Minibinder design against a bacterial DUF4258 protein

The target was a bacterial protein containing a DUF4258 domain, and the sequence used may represent just one domain of it. The site was a largely hydrophobic surface of helices and loops, bordered by polar and charged side chains. All structures and binding effects described here were computed, and none was measured at the bench.

Target sequence: MADIIFTQHALQRMSQRGFHRTDVFLALAIGKKIYAEGTLFVFLGKRCLTGFGNLAERLEGLTLVMEPKTNTLLTVYRNRRRPENIRHKERRFRRFTMKYKLLN

Starting binder, 78 residues: MTEKDFLELYEYMKEDPHLASILKAAYEALKKKVTIRRLKFLVAFLKTVKFQSSDEEFKELLEKYIQKYQKEIEKMEQ

A model of the two together, with the target as the first chain:
């Protein structure tokens, strides 16, 4: 399994939202991947989780924001809406990612 | 995923409620219907557990089942 770099910000968000490292790897394996201008969004929707019972309720909407070139998890959040909303959030995370890269 | 497979893995995971709950969910899903997505979920889970484990006996067991289910996926993708 490829190593994922977890940023401190991503770890804090995971703790706040009740997501574990295992959940991140599961989303990468079966989630919908959306590439937008050098950023990878991975969305774990209800369809991907059909048949998983209570686990589906816990994981539904988990969205990863990743830098694919460095295999780095930048943040996580929960989106129970359709993935089209990810493009609007991509603009915000693109600005955040650009600021992060300029400071580092 | 047979009951024997599940119980053998469960012996190593039962003290960690988080891992045990995921294994059980995968087993129950595969009992209802075997699909490539559900097998891929199980393989991803087992790989994650193997990557994080320091128990060599458990890692060998995990690799055995990873290979088993990966072959099942390949057969279904033909």

The binder faced the site with its second and third helices, with its Phe41 lying against target Leu26, Ile30, Phe52 and Leu55. Each mutant was made from the running best, initially this starting design, and compared with it.

R37P with T48D made a poorer predicted binder. Binder Pro37 gave up arginine's contact with target Cys48. Binder Asp48 formed a salt bridge to target Arg21 and a hydrogen bond to Thr22, but stayed against Phe25, where burying a charge may have been costly.

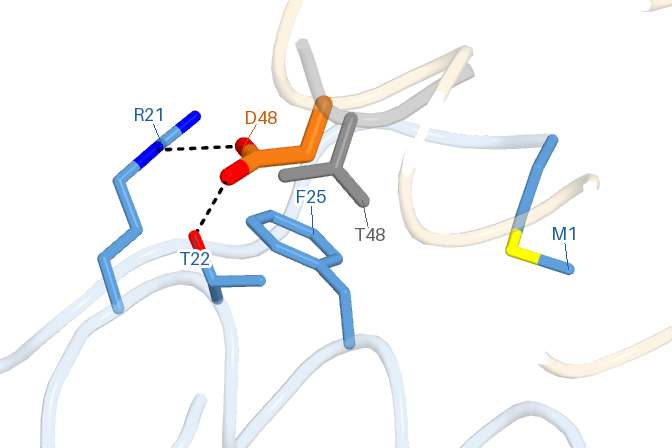
T48D near target Arg21, Thr22 and Phe25, with the old side chain gray, the new one orange and target residues blue. In every panel, a dashed line is a polar contact in that particular model; some don't hold up in repeat predictions, and the text doesn't count them.

With R38Y, F45I and T48K, computed binding fell sharply, and the complex could not be modelled reliably. Binder Arg38 had hydrogen-bonded to the target's Thr50 backbone and rested on Phe52, while binder Phe45 and Thr48 had covered target Thr22. Any of the swaps could have been responsible.

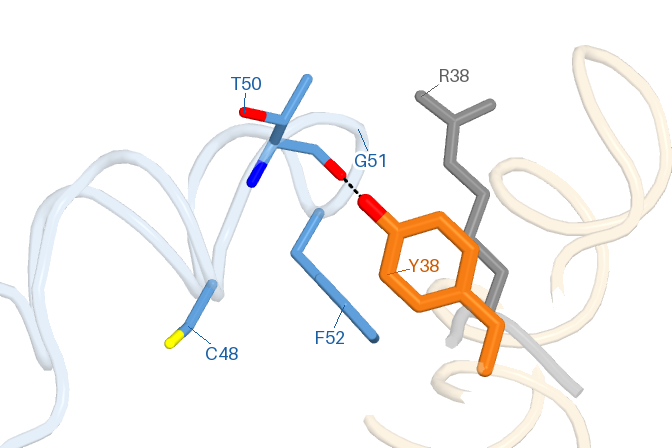
R38Y beside target Thr50, Gly51 and Phe52.

A29F, R37N and R38T brought a large predicted loss, with no dependable placement of the binder. Its Ala29 and Arg38 had both met target Phe52. A new ring may have crowded that residue, while the shorter side chains at 37 and 38 may have fallen short of the target.

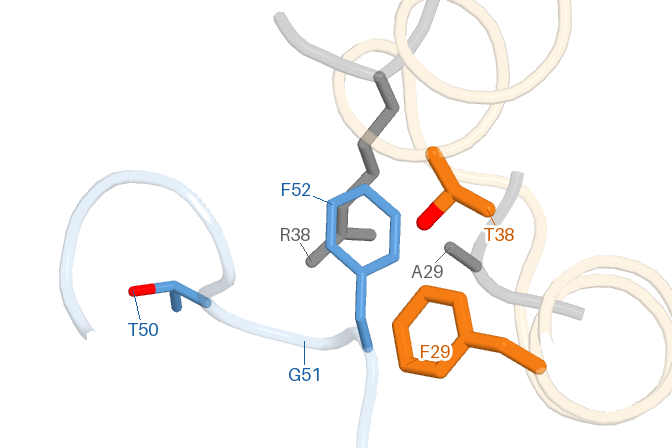
A29F and R38T near target Thr50, Gly51 and Phe52.

A25S and Q52M gave a predicted gain and became the running best. Binder Ser25 lay against target Leu55 as alanine had, and binder Met52, like glutamine, only grazed the target. Binder Phe51 picked up target Phe25, while binder Ile22 lost Leu26. These shifts did not clearly explain the gain.

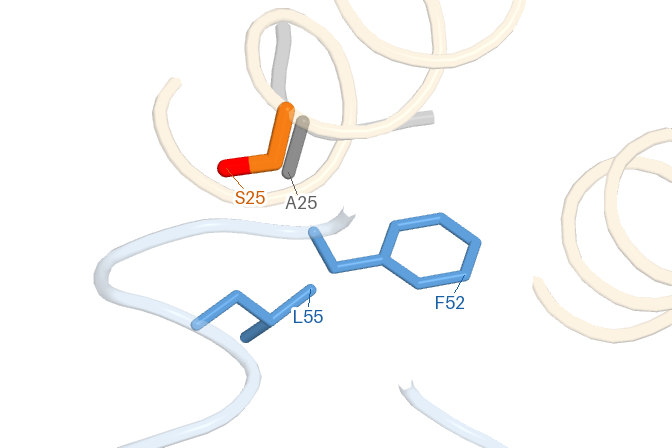
A25S with target Phe52 and Leu55.

The combination of R38L, F45D and T48I was expected to hurt badly, and its position on the target was uncertain. Binder Arg38 had covered target Phe52, and binder Thr48 had met Met1, Thr22 and Phe25. One plausible cause was the charge of binder Asp45, replacing a ring near target Leu26.

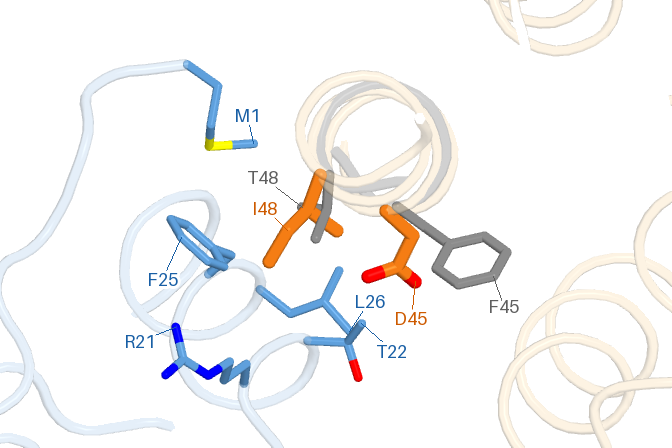
T48I and F45D laid onto the earlier pose, near target Thr22, Phe25 and Leu26.

D5E, H18N and R37K raised computed binding, and all were carried forward. Binder Asn18 kept histidine's contact with target His20 and added a hydrogen bond to Arg58. Binder Lys37 traded contact with target Cys48 for a hydrogen bond to the Arg47 backbone, and binder Ile22 regained Leu26. Binder position 5 stayed off the interface, so the gain probably arose at the site's polar rim.

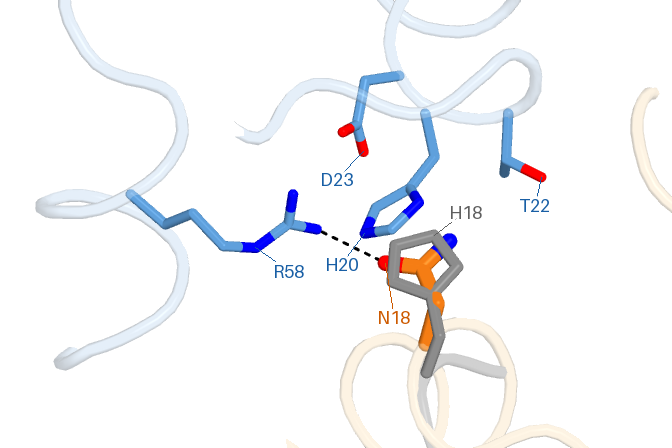
H18N among target His20, Asp23 and Arg58.

N18I, I22Q and F51L made a far poorer predicted binder that lacked a credible pose. Binder Ile18 could not supply asparagine's hydrogen bond, and Gln22 put a polar amide where isoleucine had met target Leu26 and Leu55. The binder also lost the ring that had covered target Met1, Asp3 and Phe25.

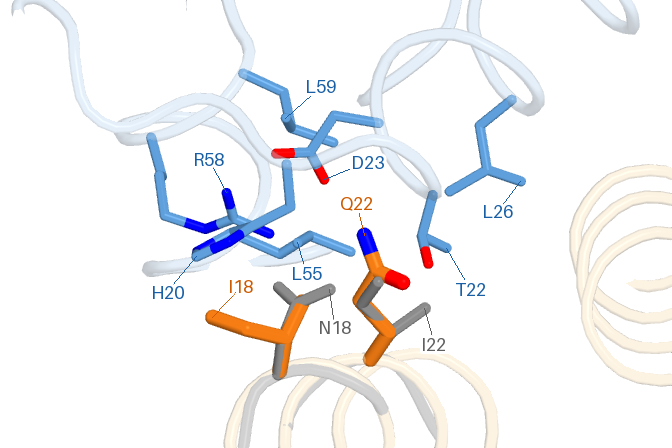
I22Q and N18I laid onto the earlier pose, near target His20, Leu26, Leu55 and Arg58.

After S25E and A44F, computed binding dropped steeply and no trustworthy complex emerged. Binder Ser25 had sat against target Leu55, and binder Ala44 just short of Leu26, Ala29 and Ile30. There may have been too little room for either larger side chain.

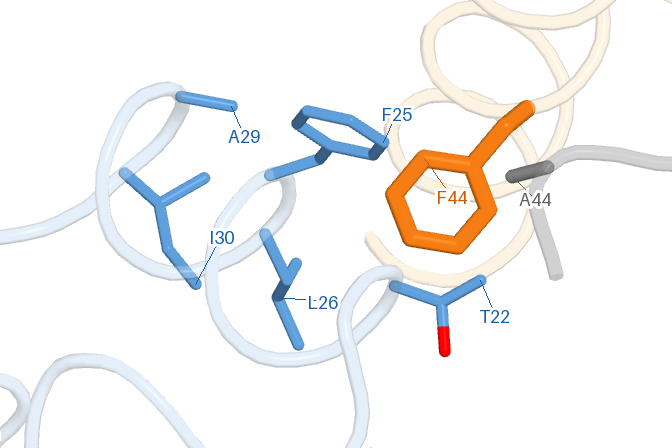
A44F facing target Leu26, Ala29 and Ile30.

I22M with K37R produced a large predicted loss. Binder Met22 only brushed target Leu26 and Leu55, against which isoleucine had fitted closely, and binder Arg37 lacked lysine's hydrogen bond to the target backbone. Since earlier designs had accommodated Arg37, the flexible methionine was the likelier culprit.

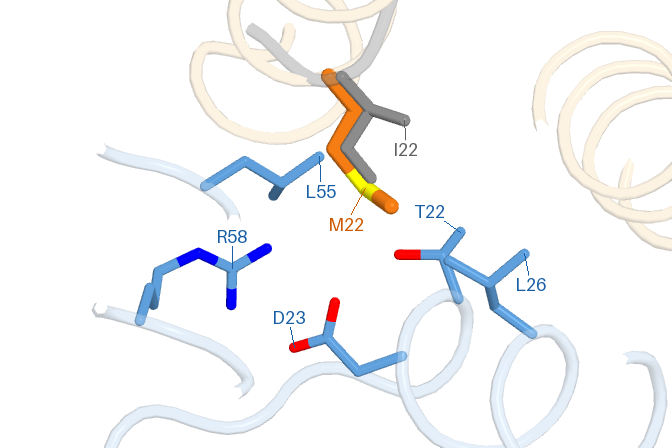
I22M between target Leu26 and Leu55.

F45N and M52Y were expected to hurt greatly, leaving the binding arrangement unresolved. Binder Phe45 had covered target Thr22 and Leu26, which a small amide would probably do poorly. Binder Met52 had been peripheral, though a bulky tyrosine there could also have interfered.

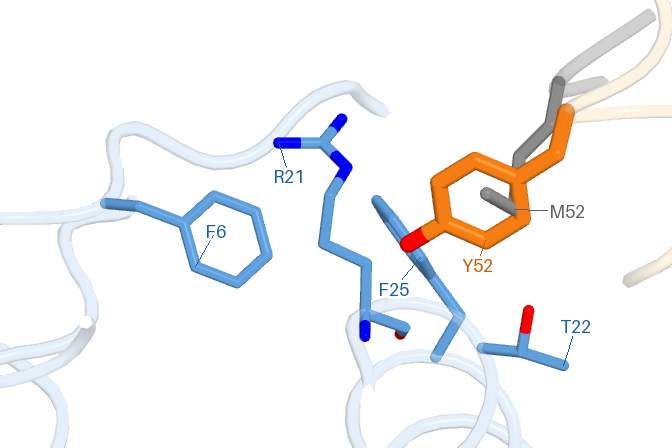
M52Y laid onto the earlier pose, near target Arg21, Thr22 and Phe25.

For S25A and F51N, computed binding went down a long way. Binder Ala25 still met target Leu55, but binder Asn51 held none of the ring's contacts with Met1, Asp3 and Phe25. Target Thr22 gained binder Asn18 and Met52 as partners while losing Phe45. The missing ring at 51 seemed the main cost.

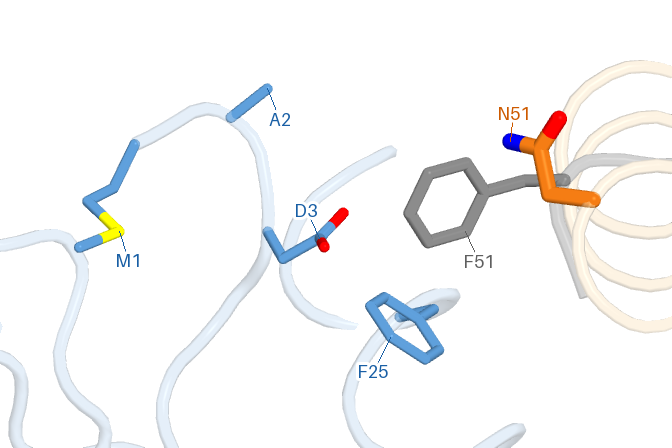
F51N near target Met1, Asp3 and Phe25.

N18V and S25L gave a much poorer predicted binder with no reliable pose. Valine removed the binder's means of hydrogen bonding to target Arg58 from position 18. Leucine may have been too big beside target Leu55, where alanine and serine had both fitted.

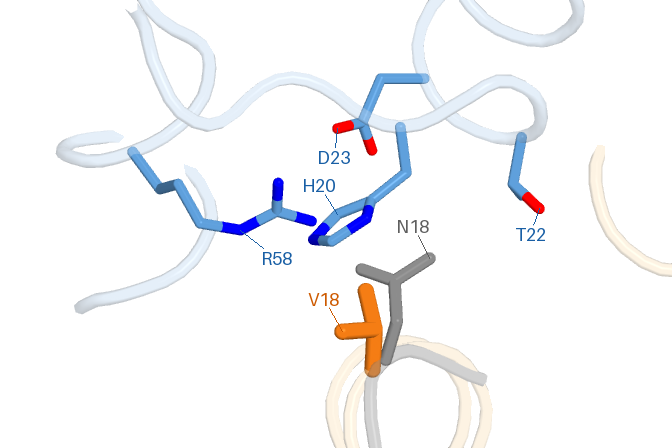
N18V laid onto the earlier pose, near target His20 and Arg58.

I22M, A29M and K47L together caused a heavy predicted loss, and the binder could not be placed with confidence. Its Ile22 was again taken from target Leu26 and Leu55, and its small Ala29 was enlarged against target Phe52. Binder Lys47 had hardly reached the target.

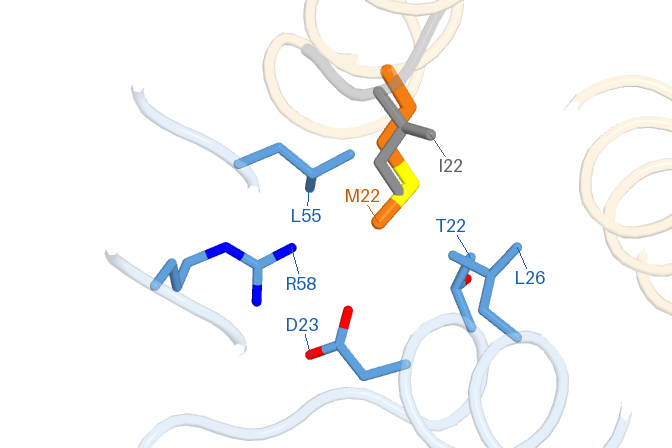
I22M with target Thr22, Leu26 and Leu55.

N18D, I22A and F41W sent computed binding far down, without a convincing complex. Binder position 18 became charged, and Ala22 was probably too short to span target Leu26 and Leu55. Binder Trp41 may have overfilled the space among target Ile30, Phe52 and Leu55.

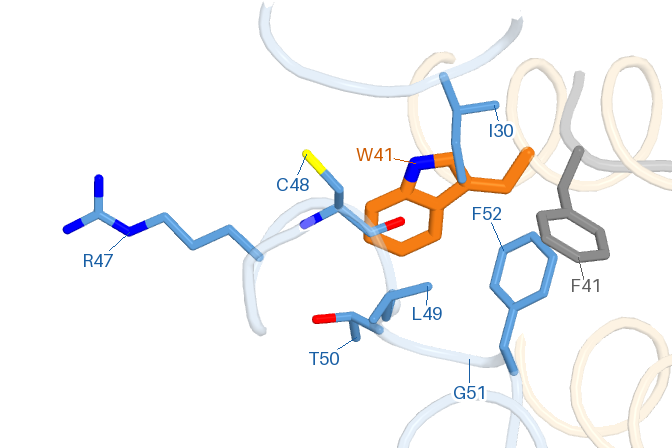
F41W beside target Ile30, Leu49 and Phe52.

N18F, F41Y and F51Y were likewise expected to hurt severely, and no pose was dependable. The binder lost its hydrogen-bonding amide at 18, and each tyrosine brought a hydroxyl to a mostly nonpolar contact. Burying one against target Ile30, Phe52 and Leu55 could have been costly.

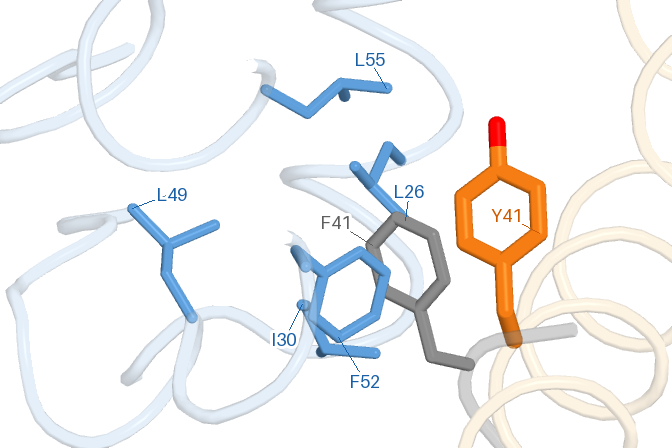
F41Y among target Leu26, Ile30, Phe52 and Leu55.

A44R with M52L led to a large predicted loss and an uncertain pose. Neither original binder residue had done more than skim the target. The long, charged Arg44 was the more suspect, since alanine there had faced hydrophobic target Leu26, Ala29 and Ile30.

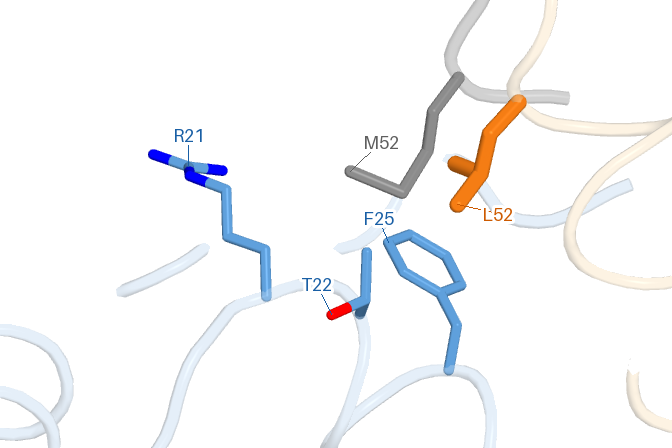
M52L near target Arg21, Thr22 and Phe25.

K37P and V49A left computed binding about the same, and the running best was retained. Binder Pro37 dropped the hydrogen bond to target Arg47, binder Ile22 slipped off Leu26, and binder position 49 stayed clear of the target. That hydrogen bond thus seemed dispensable, and the earlier loss with R37P and T48D may have come mainly from the aspartate.

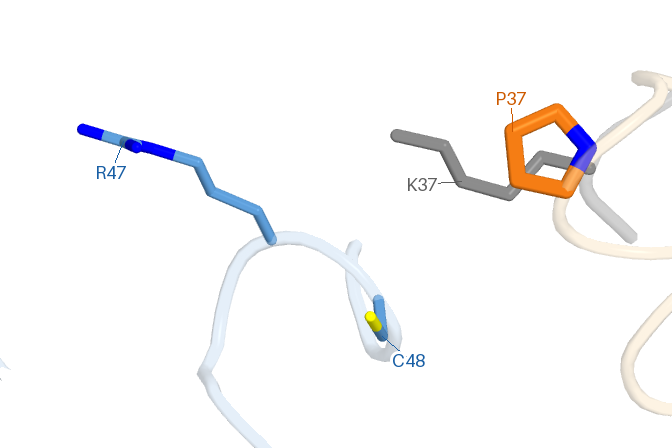
K37P beside target Arg47 and Cys48.

S21E and T48I made a better predicted binder, which became the running best. Where serine had made no lasting contact, binder Glu21 lay along target Leu55 and formed a salt bridge with Arg58, while binder Asn18 moved its hydrogen bond to His20. Binder Ile48 kept target Met1 and Phe25 and exchanged Thr22 for Leu26, a good match for a nonpolar side chain. Either swap could have helped, and T48I now looked an unlikely cause of the earlier loss alongside R38L and F45D.

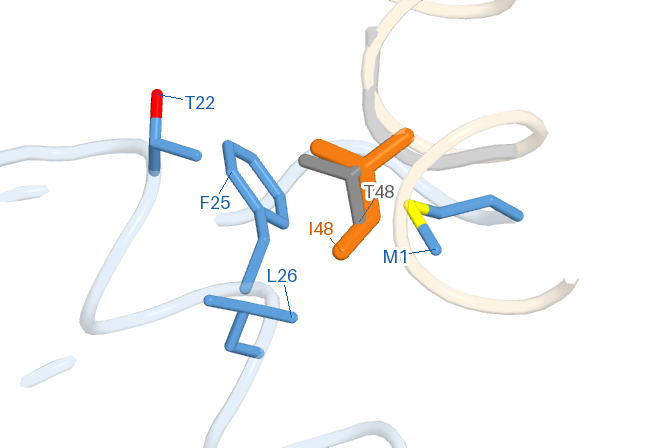
T48I against target Met1, Phe25 and Leu26.

With E21M and F45T, computed binding fell substantially. Binder Met21 lost the salt bridge to target Arg58 and the contact with Leu55, and binder Thr45 no longer reached target Thr22. New contacts from binder Lys37 and Met52 apparently did not compensate.

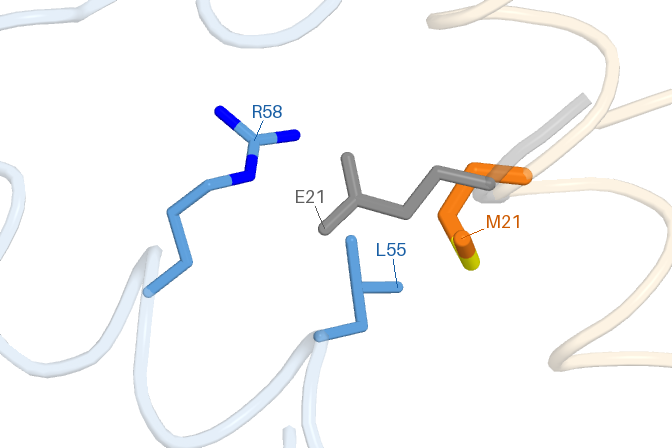
E21M near target Leu55 and Arg58.

The best design overall carried D5E, H18N, S21E, A25S, R37K, T48I and Q52M. It was a far better predicted binder than the start, with a confidently modelled interface.

Final binder: MTEKEFLELYEYMKEDPNLAEILKSAYEALKKKVTIKRLKFLVAFLKIVKFMSSDEEFKELLEKYIQKYQKEIEKMEQ

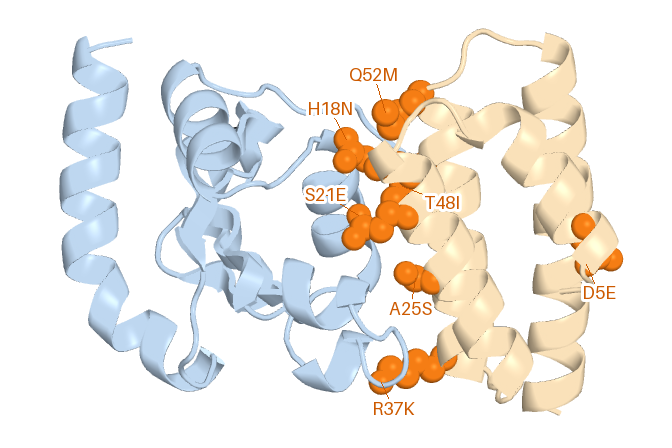
The final complex, with the target pale blue, the binder pale orange and side chains changed from the start as orange spheres.

The predictions favored a hydrophobic core with polar partners at its edge, although swaps always came in groups, so single-position preferences remained inferences. Binder Ile22 and Phe41 covered the target's Leu26 and Leu55 patch, binder Phe45 covered Thr22, and binder Ile48 and Phe51 covered Met1 and Phe25. At the rim, the favored binder residues were Glu21 pairing with target Arg58, Asn18 hydrogen bonding to His20, and Arg38 lying on Phe52, while position 37 was more forgiving. The predictions also favored small side chains at binder positions 25, 29 and 44. Changes to avoid were adding bulk there, placing charge against the hydrophobic patch, and replacing Ile22 or the three interface phenylalanines, even with similar residues.